Reshaping a nanobody against an OsmC family protein

The target is an OsmC family protein from a Flavobacteriales bacterium, possibly a single domain of it: MESTQRSVTAELSGAPYTTRITSRGLELVADEPGDHGGADLGMRPHEILLGALASCTAITVRMYADRKQWDVGPIRVTATMDRKQEGREVETNIALTLGVSNAMPADQRERLLQIAGLCPVHRTLQSPIAISMSLEA

The binder is a nanobody, which starts as: QVKLEESGGGLVQAGGSLRLSCAASGSISSSNIMGWFRQAPGKEREFVADIMSRFGNTYYADSVKGRFTIYRDNYKNTVYLQMNSLKPEDTAVYYCNAFVPSTLRDYWGQGTQVTVSS

This is the structural model for those sequences.
Amino acid sequence: MESTQRSVTAELSGAPYTTRITSRGLELVADEPGDHGGADLGMRPHEILLGALASCTAITVRMYADRKQWDVGPIRVTATMDRKQEGREVETNIALTLGVSNAMPADQRERLLQIAGLCPVHRTLQSPIAISMSLEA
Amino acid sequence: QVKLEESGGGLVQAGGSLRLSCAASGSISSSNIMGWFRQAPGKEREFVADIMSRFGNTYYADSVKGRFTIYRDNYKNTVYLQMNSLKPEDTAVYYCNAFVPSTLRDYWGQGTQVTVSS
């Protein structure tokens, strides 16, 4: 069994709600829109979640295609979340569409679709997730 | 560490058959794609066939469709390539490959020679 650890830090230290997210010296910005009291200077947390899934899907497709020397051209992945909340119950559906810019035979496109669903982030979101909380010492 | 070991190569007459085996040792994710590539002298390596661990979905290069069959034994983490109706142009070193999408890891065997004589 292979185990890996990934870590990010989110810091909200200024005005509501611009939040700086860092890992390995790289940076993203999260925020909320103005009608939710934010400064609209970054993507909302759910949009970042969808972006992680979409980018992982695109990367996985590209890696598989490269091994086969299939020239797919630019890849576009669109992820759409439909989230329903009733009290404490939450139901979430995420739909993804995959587009490749170059023409490909239908059997190759179908294979890419099969591979797209196997990326690490897909696997993580479709597996049991334990989340724990603690305070810094 | 995953290690791939191929076997089953050799010399065969045109029209004959061979079965290649590839055994994966070490810890490999149960959701993987194993398969075969080949490289003939003076040519670039080319894809032959692969099989997904989940539900056994297979995919073949056009040049081998109808002649080669890929299948696996998940208990042994072993993939087989049954090669029938072999032609001289199938002569190549055949490499086992394992791709693990959930970790984006890629593993290669050392290769096994297949020679098809006319």
């Amino acid at each position: 069994m292979e185990s890996t650890q990934r870590s990010v830090t989110a810091e909200l230290s200024g005005a509501p709600y611009t939040t700086r997210i860092t890992s390995r010296g790289l940076e993203l910005v999260a925020d909320e829109p103005g009608d939710h009291g934010g400064a609209d200077l970054g993507m909302r947390p759910h949009e970042i979640l969808l972006g992680a899934l979409a980018s992982c899907t695109a990367i996985t497709v590209r890696m598989y295609a490269d091994r086969k020397q299939w020239d797919v051209g630019p890849i576009r992945v669109t992820a759409t979340m439909d989230r329903k909340q009733e009290g404490r119950e939450v139901e979430t559906n995420i739909a993804l569409t995959l587009g490749v810019s170059n023409a490909m035979p239908a059997d190759q496109r179908e294979r890419l679709l099969q591979i797209a669903g196997l990326c690490p982030v897909h696997r993580t979101l479709q597996s049991p997730i334990a989340i724990s909380m603690s305070l810094e010492a | 560490q995953v290690k791939l070991e191929e076997s089953g190569g050799g010399l065969v007459q045109a029209g004959g058959s061979l079965r290649l085996s590839c055994a994966a040792s070490g810890s490999i994710s149960s959701s993987n794609i194993m398969g075969w590539f080949r490289q003939a002298p003076g040519k670039e390596r080319e894809f032959v066939a692969d099989i997904m661990s989940r539900f056994g979905n297979t995919y073949y290069a056009d040049s081998v469709k109808g002649r080669f069959t890929i299948y696996r034994d998940n208990y042994k983490n072993t993939v087989y390539l049954q090669m029938n109706s072999l032609k001289p142009e199938d002569t190549a070193v055949y490499y086992c490959n394992a791709f693990v999408p959930s970790t984006l890891r890629d593993y290669w065997g050392q290769g096994t020679q297949v020679t098809v004589s006319s």

The site is mostly helical. One stretch of the target supplies T60, M63, Y64, R67 and K68, and another runs from D107 to R123, mixing hydrophobic side chains with charged ones. Loop residues E2 and W70 also contribute. Numbering is sequential along each chain, with no antibody scheme applied. All structures and outcomes here are computed, so real binding may differ.

Problem: The nanobody's Y107, in CDR3, only grazes target E2. What does Y to H at position 107 do?

Solution: The ranking is essentially unchanged, and the starting design stays. Histidine makes no lasting contact, and a hydrogen bond from binder S27 and the packing of binder F99 against target R67 drop out at no evident cost.

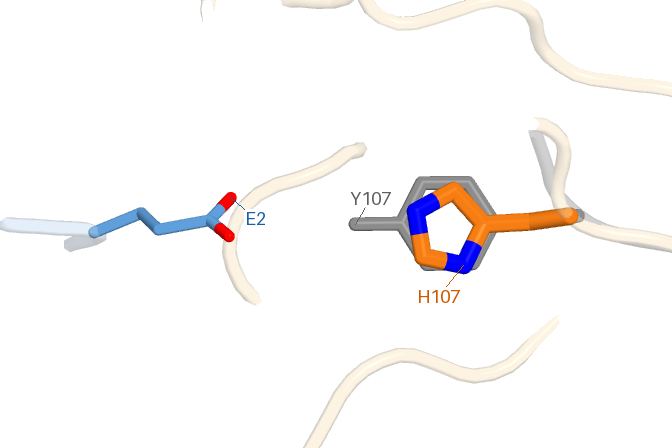
Y to H at position 107 near target E2, with the old side chain gray, the new one orange and target residues blue. Here and below, any dashes link polar atoms that lie close in one sampled model; the discussion ignores those that don't recur across predictions.

Problem: In CDR1, S27 rests against target M1 and hydrogen bonds to its backbone. How does S to G at position 27 fare?

Solution: It ranks about level and is not kept. Glycine just brushes target E2, while binder T58 and Y59 gain contacts elsewhere. The hold on the target's first residue appears dispensable.

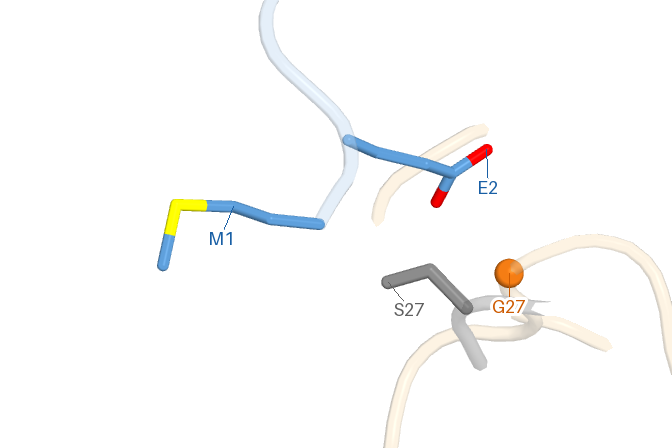
S to G at position 27, with target M1 and E2.

Problem: S102 in CDR3 lies against target R123. What follows from S to L at position 102?

Solution: Predicted binding hardly moves, so serine stays. Leucine only skims target P120, apparently finding no pocket to fill.

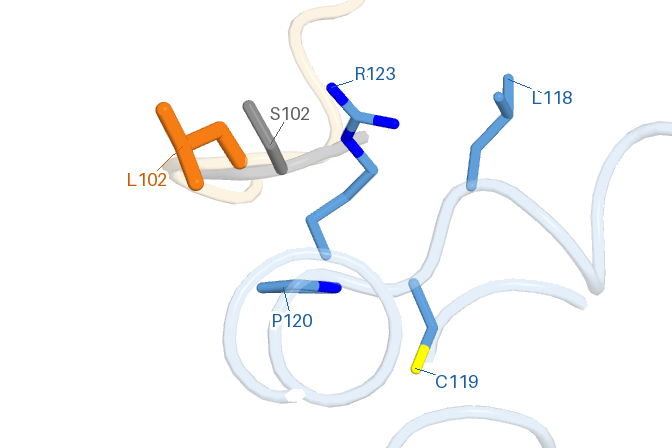
S to L at position 102, with target L118, C119, P120 and R123.

Problem: N57 in CDR2 makes glancing contact with target R111 and Q114. What about N to L at position 57?

Solution: This variant is predicted to bind more tightly and becomes the best design so far. L57 settles against Q114 and makes a backbone hydrogen bond to R111. Binder I33 and D50 also gain packing against target Y64, though F99 loses its contact with target R67. Leucine probably suits the nonpolar stem of Q114 and helps seat the loop.

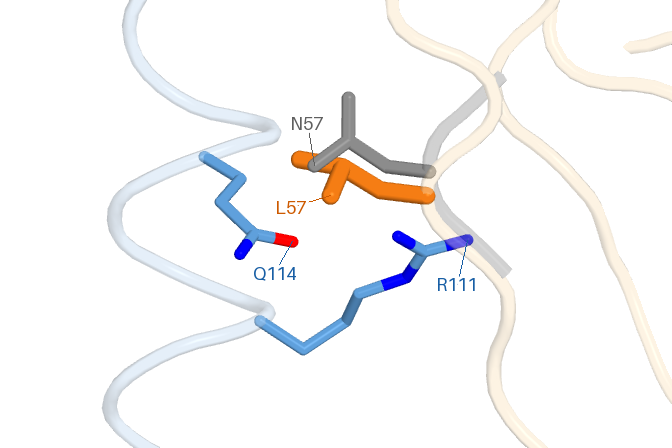
N to L at position 57, with target R111 and Q114.

Problem: Y59 in CDR2 leans on target W70, D107 and R111, and hydrogen bonds to D107. What happens with Y to S at position 59?

Solution: The variant ranks lower and is dropped. The model cannot place it on the target with confidence, so its contacts are unknown. Serine keeps a hydroxyl but likely lacks the ring's reach and packing surface.

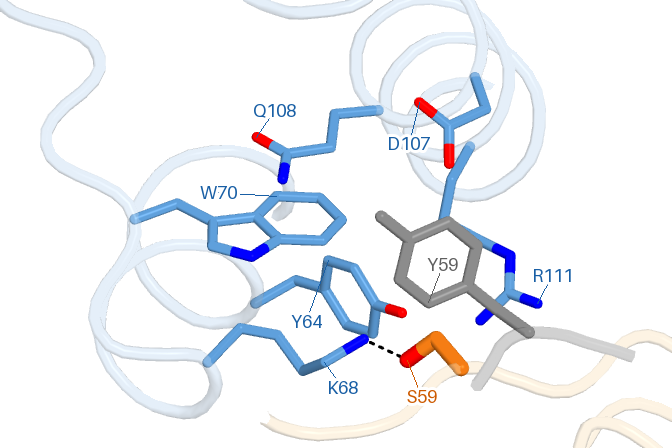
Y to S at position 59, with target Y64, K68, W70, D107, Q108 and R111.

Problem: L104 in CDR3 sits against target M63 and P120. How does L to R at position 104 compare?

Solution: By the model, it is more likely to bind, and it takes over as the best design so far. Arginine keeps those contacts, reaches target I59 and hydrogen bonds to T60, while binder F99 returns to target R67. Its long stem can plausibly stand in for leucine while its polar tip adds hydrogen bonding.

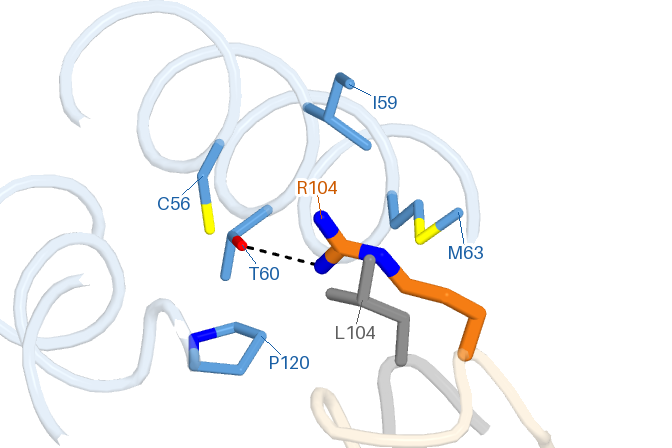
L to R at position 104, with target C56, I59, T60, M63 and P120.

Problem: M52 in CDR2 nestles among target R111, Q114, I115 and L118. What is the effect of M to I at position 52?

Solution: The variant ranks higher, and the substitution is carried forward. Isoleucine touches the same residues, and binder D50 gains a backbone hydrogen bond to R111. A stiffer, branched side chain may fit this partly hydrophobic patch more snugly, although the contacts alone do not show that.

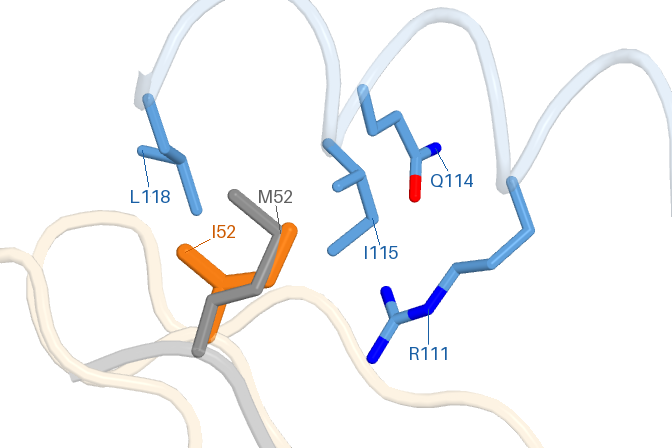
M to I at position 52, with target R111, Q114, I115 and L118.

Problem: I33 in CDR1 meets target I115 and L118. Where does I to V at position 33 leave the design?

Solution: It lands in about the same place, and isoleucine is retained. The shorter valine only brushes those residues and target Y64, so close packing here seems optional.

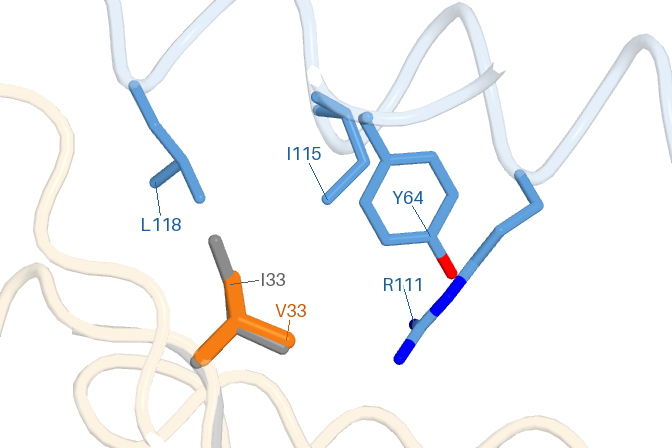
I to V at position 33, with target Y64, R111, I115 and L118.

Problem: F55 in CDR2 lightly touches target L118. What comes of F to K at position 55?

Solution: The model sees little difference, and the variant is set aside. Lysine has no steady partner on the target, suggesting a position at the margin of the interface.

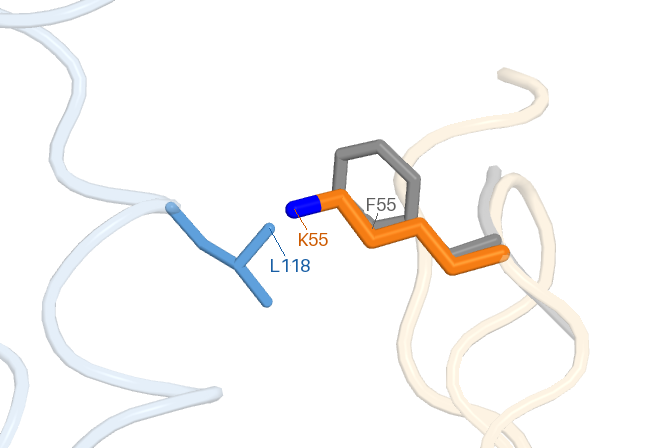
F to K at position 55, with target L118.

Problem: Binder Y59 still contacts target W70, D107 and R111. What does Y to A at position 59 do?

Solution: Binding is predicted to be weaker, so tyrosine stays. Alanine touches only R111, and binder I52 loses contact with target Q114. As with serine, a small side chain seems unable to replace the ring and its hydrogen bond to D107.

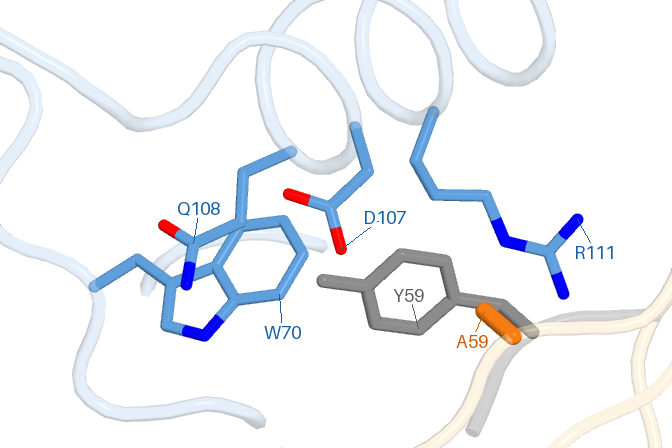
Y to A at position 59, with target W70, D107, Q108 and R111.

Problem: D50 in CDR2 forms salt bridges with target K68 and R111, a backbone hydrogen bond to R111, and both packing and a hydrogen bond with Y64. How does D to E at position 50 fare?

Solution: It ranks lower and is not adopted. Glutamate keeps the salt bridges and the Y64 contacts but loses the backbone bond. In CDR3, F99 and D106 lose packing against target M63 and R67, respectively. The charge is the same, so the extra length may be nudging the nanobody out of position.

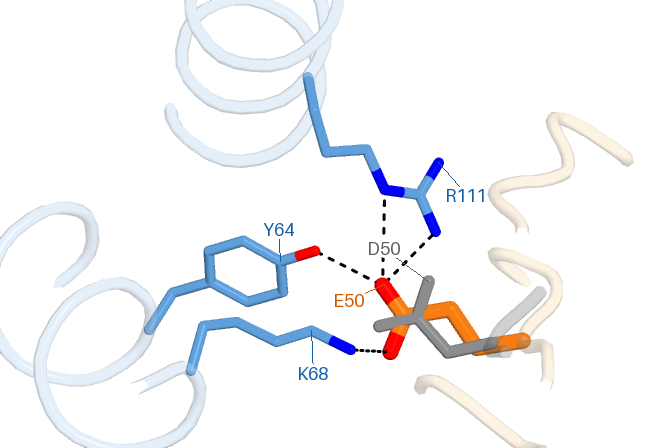
D to E at position 50, with target Y64, K68 and R111.

Problem: Binder S29 and T103 have no steady contacts, S102 grazes target P120, and D106 lies against target R67 in a salt bridge. What happens with S to D at position 29, S to E at 102, T to R at 103 and D to E at 106 together?

Solution: The combination is predicted to bind more tightly and is now the best design so far. D29 forms a salt bridge with target R123, and R103 with target E2. E106 keeps the hold on R67, while E102 only skims P120 and R123. Binder F99 and P101 gain packing against target Y64 and T60, respectively. Complementary charges are a plausible explanation, but no single substitution can be credited.

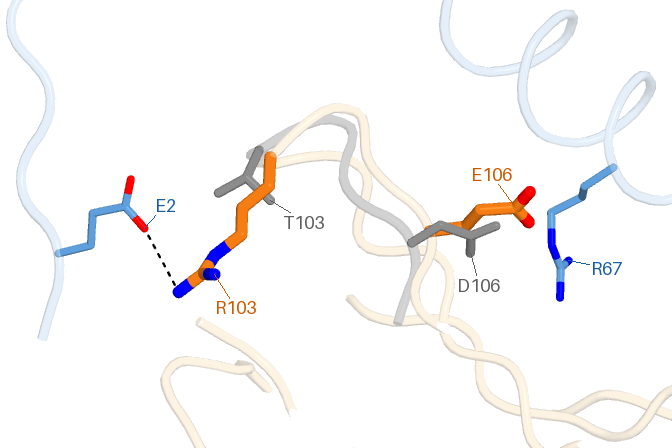
D to E at position 106 and T to R at position 103, with target E2 and R67.

Problem: In this updated design, I33 still meets target I115 and L118. What does I to V at position 33 do here?

Solution: Again the ranking holds steady and isoleucine stays. Valine makes the same faint contacts as before, so the tolerance carries over to this background.

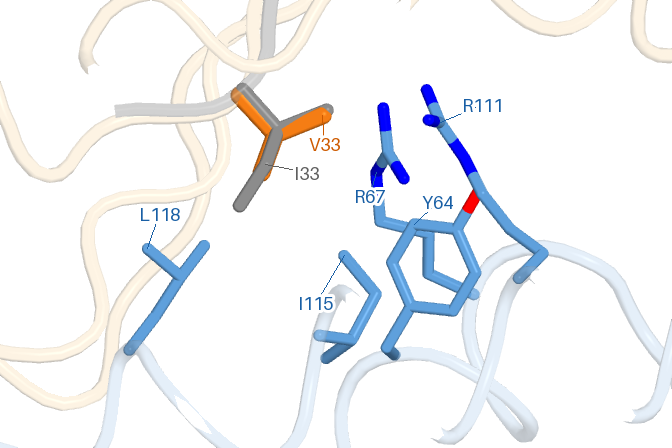
I to V at position 33, with target Y64, R67, R111, I115 and L118.

Problem: Binder I52 covers the patch around target I115, Y59 holds W70, D107 and R111, and P101 touches T60 and L118. Binder R104 lies along target I59, M63 and P120, hydrogen bonding to T60 and the C56 backbone. What about I to T at position 52, Y to L at 59, P to N at 101 and R to K at 104 together?

Solution: The variant ranks far lower and is discarded. No reliable arrangement of the complex emerges. Disturbing CDR2 and CDR3 at once probably removes too much support, but the blame cannot be divided.

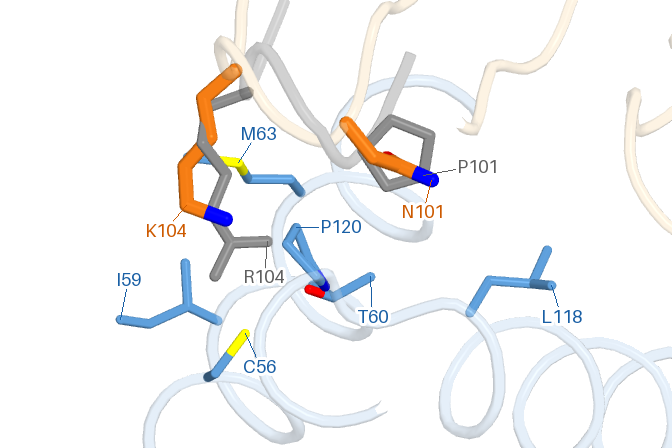
R to K at position 104 and P to N at position 101, with target C56, I59, T60, M63, L118 and P120.

Problem: Binder S31 hydrogen bonds to target R123 and N97 to R67. Binder F99 lies against target M63, Y64 and R67, and Y59 has its usual partners. What follows from S to I at position 31, Y to V at 59, N to L at 97 and F to Y at 99 together?

Solution: By the model, this variant is far less likely to bind, and it is not kept. I31 and L97 make no lasting contacts, Y99 only grazes M63, and V59 keeps W70 and R111 but loses D107. Binder E44 gains a hydrogen bond to target Q69, but D29, D50 and I52 each lose an interaction. Replacing hydrogen-bonding side chains with hydrophobic ones likely contributes, though no substitution is isolated.

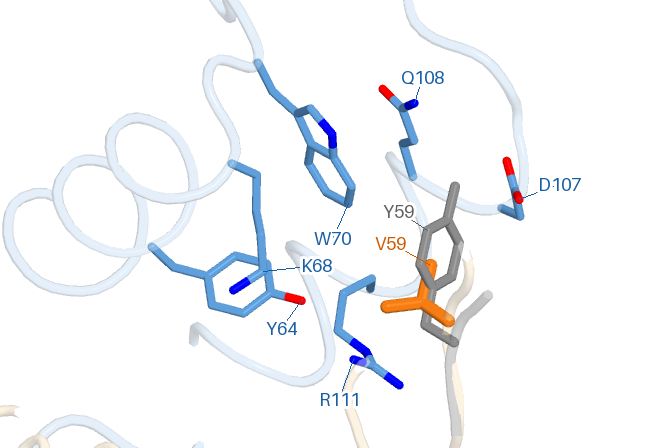
Y to V at position 59, with target Y64, K68, W70, D107, Q108 and R111.

Problem: R105 in CDR3 began in a salt bridge with target E2 but now has no steady partner. What does R to A at position 105 do?

Solution: The prediction is much the same, and arginine stays. Alanine makes no steady contact either, and there seems little to lose now that binder R103 pairs with E2.

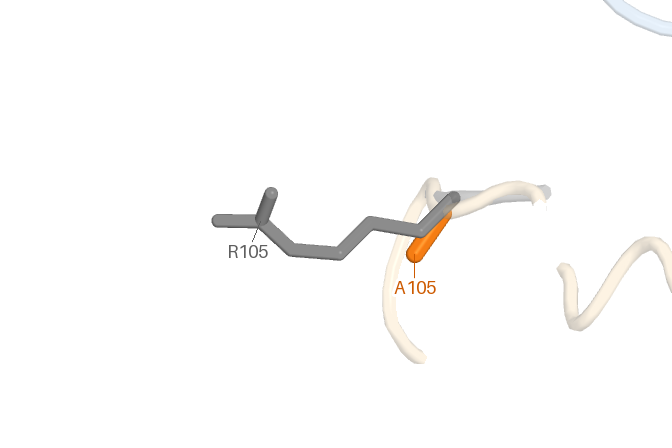
R to A at position 105, with no target residue close enough to be drawn.

The overall best design carries D29, I52, L57, E102, R103, R104 and E106. It ranks far higher than the start, and its predicted interface is moderately confident. Its sequence is: QVKLEESGGGLVQAGGSLRLSCAASGSIDSSNIMGWFRQAPGKEREFVADIISRFGLTYYADSVKGRFTIYRDNYKNTVYLQMNSLKPEDTAVYYCNAFVPERRREYWGQGTQVTVSS

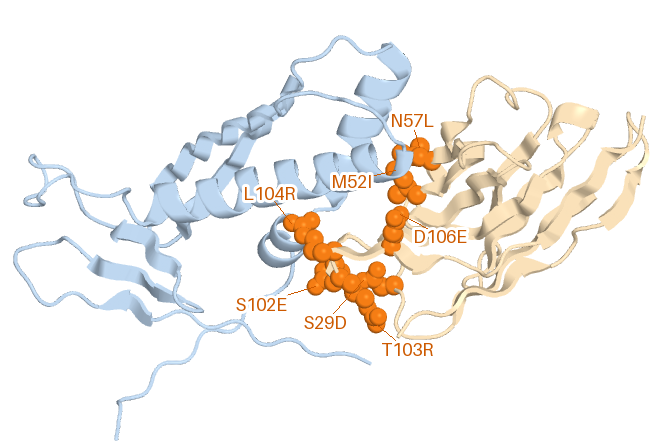
The final complex, with the target pale blue, the binder pale orange and the side chains that differ from the start as orange spheres.

The predictions favor a binder that grips both helical stretches. In CDR2, that means a short acid at 50 for target Y64, K68 and R111, branched hydrophobic residues at 52 and 57 near target Q114, and tyrosine at 59 for target W70 and D107. In CDR3, they favor arginine at 104, combining packing with hydrogen bonds around target T60. The best design also keeps N97, F99 and P101, which are changed only in combinations. Acids facing target R123 and R67, with an arginine facing target E2, are favored as a group.

Binder positions 27, 33, 55, 102, 105 and 107 tolerate the single substitutions tried. The predictions argue against shrinking the binder's Y59, lengthening its D50, or stripping several of its packing and hydrogen-bonding contacts at once.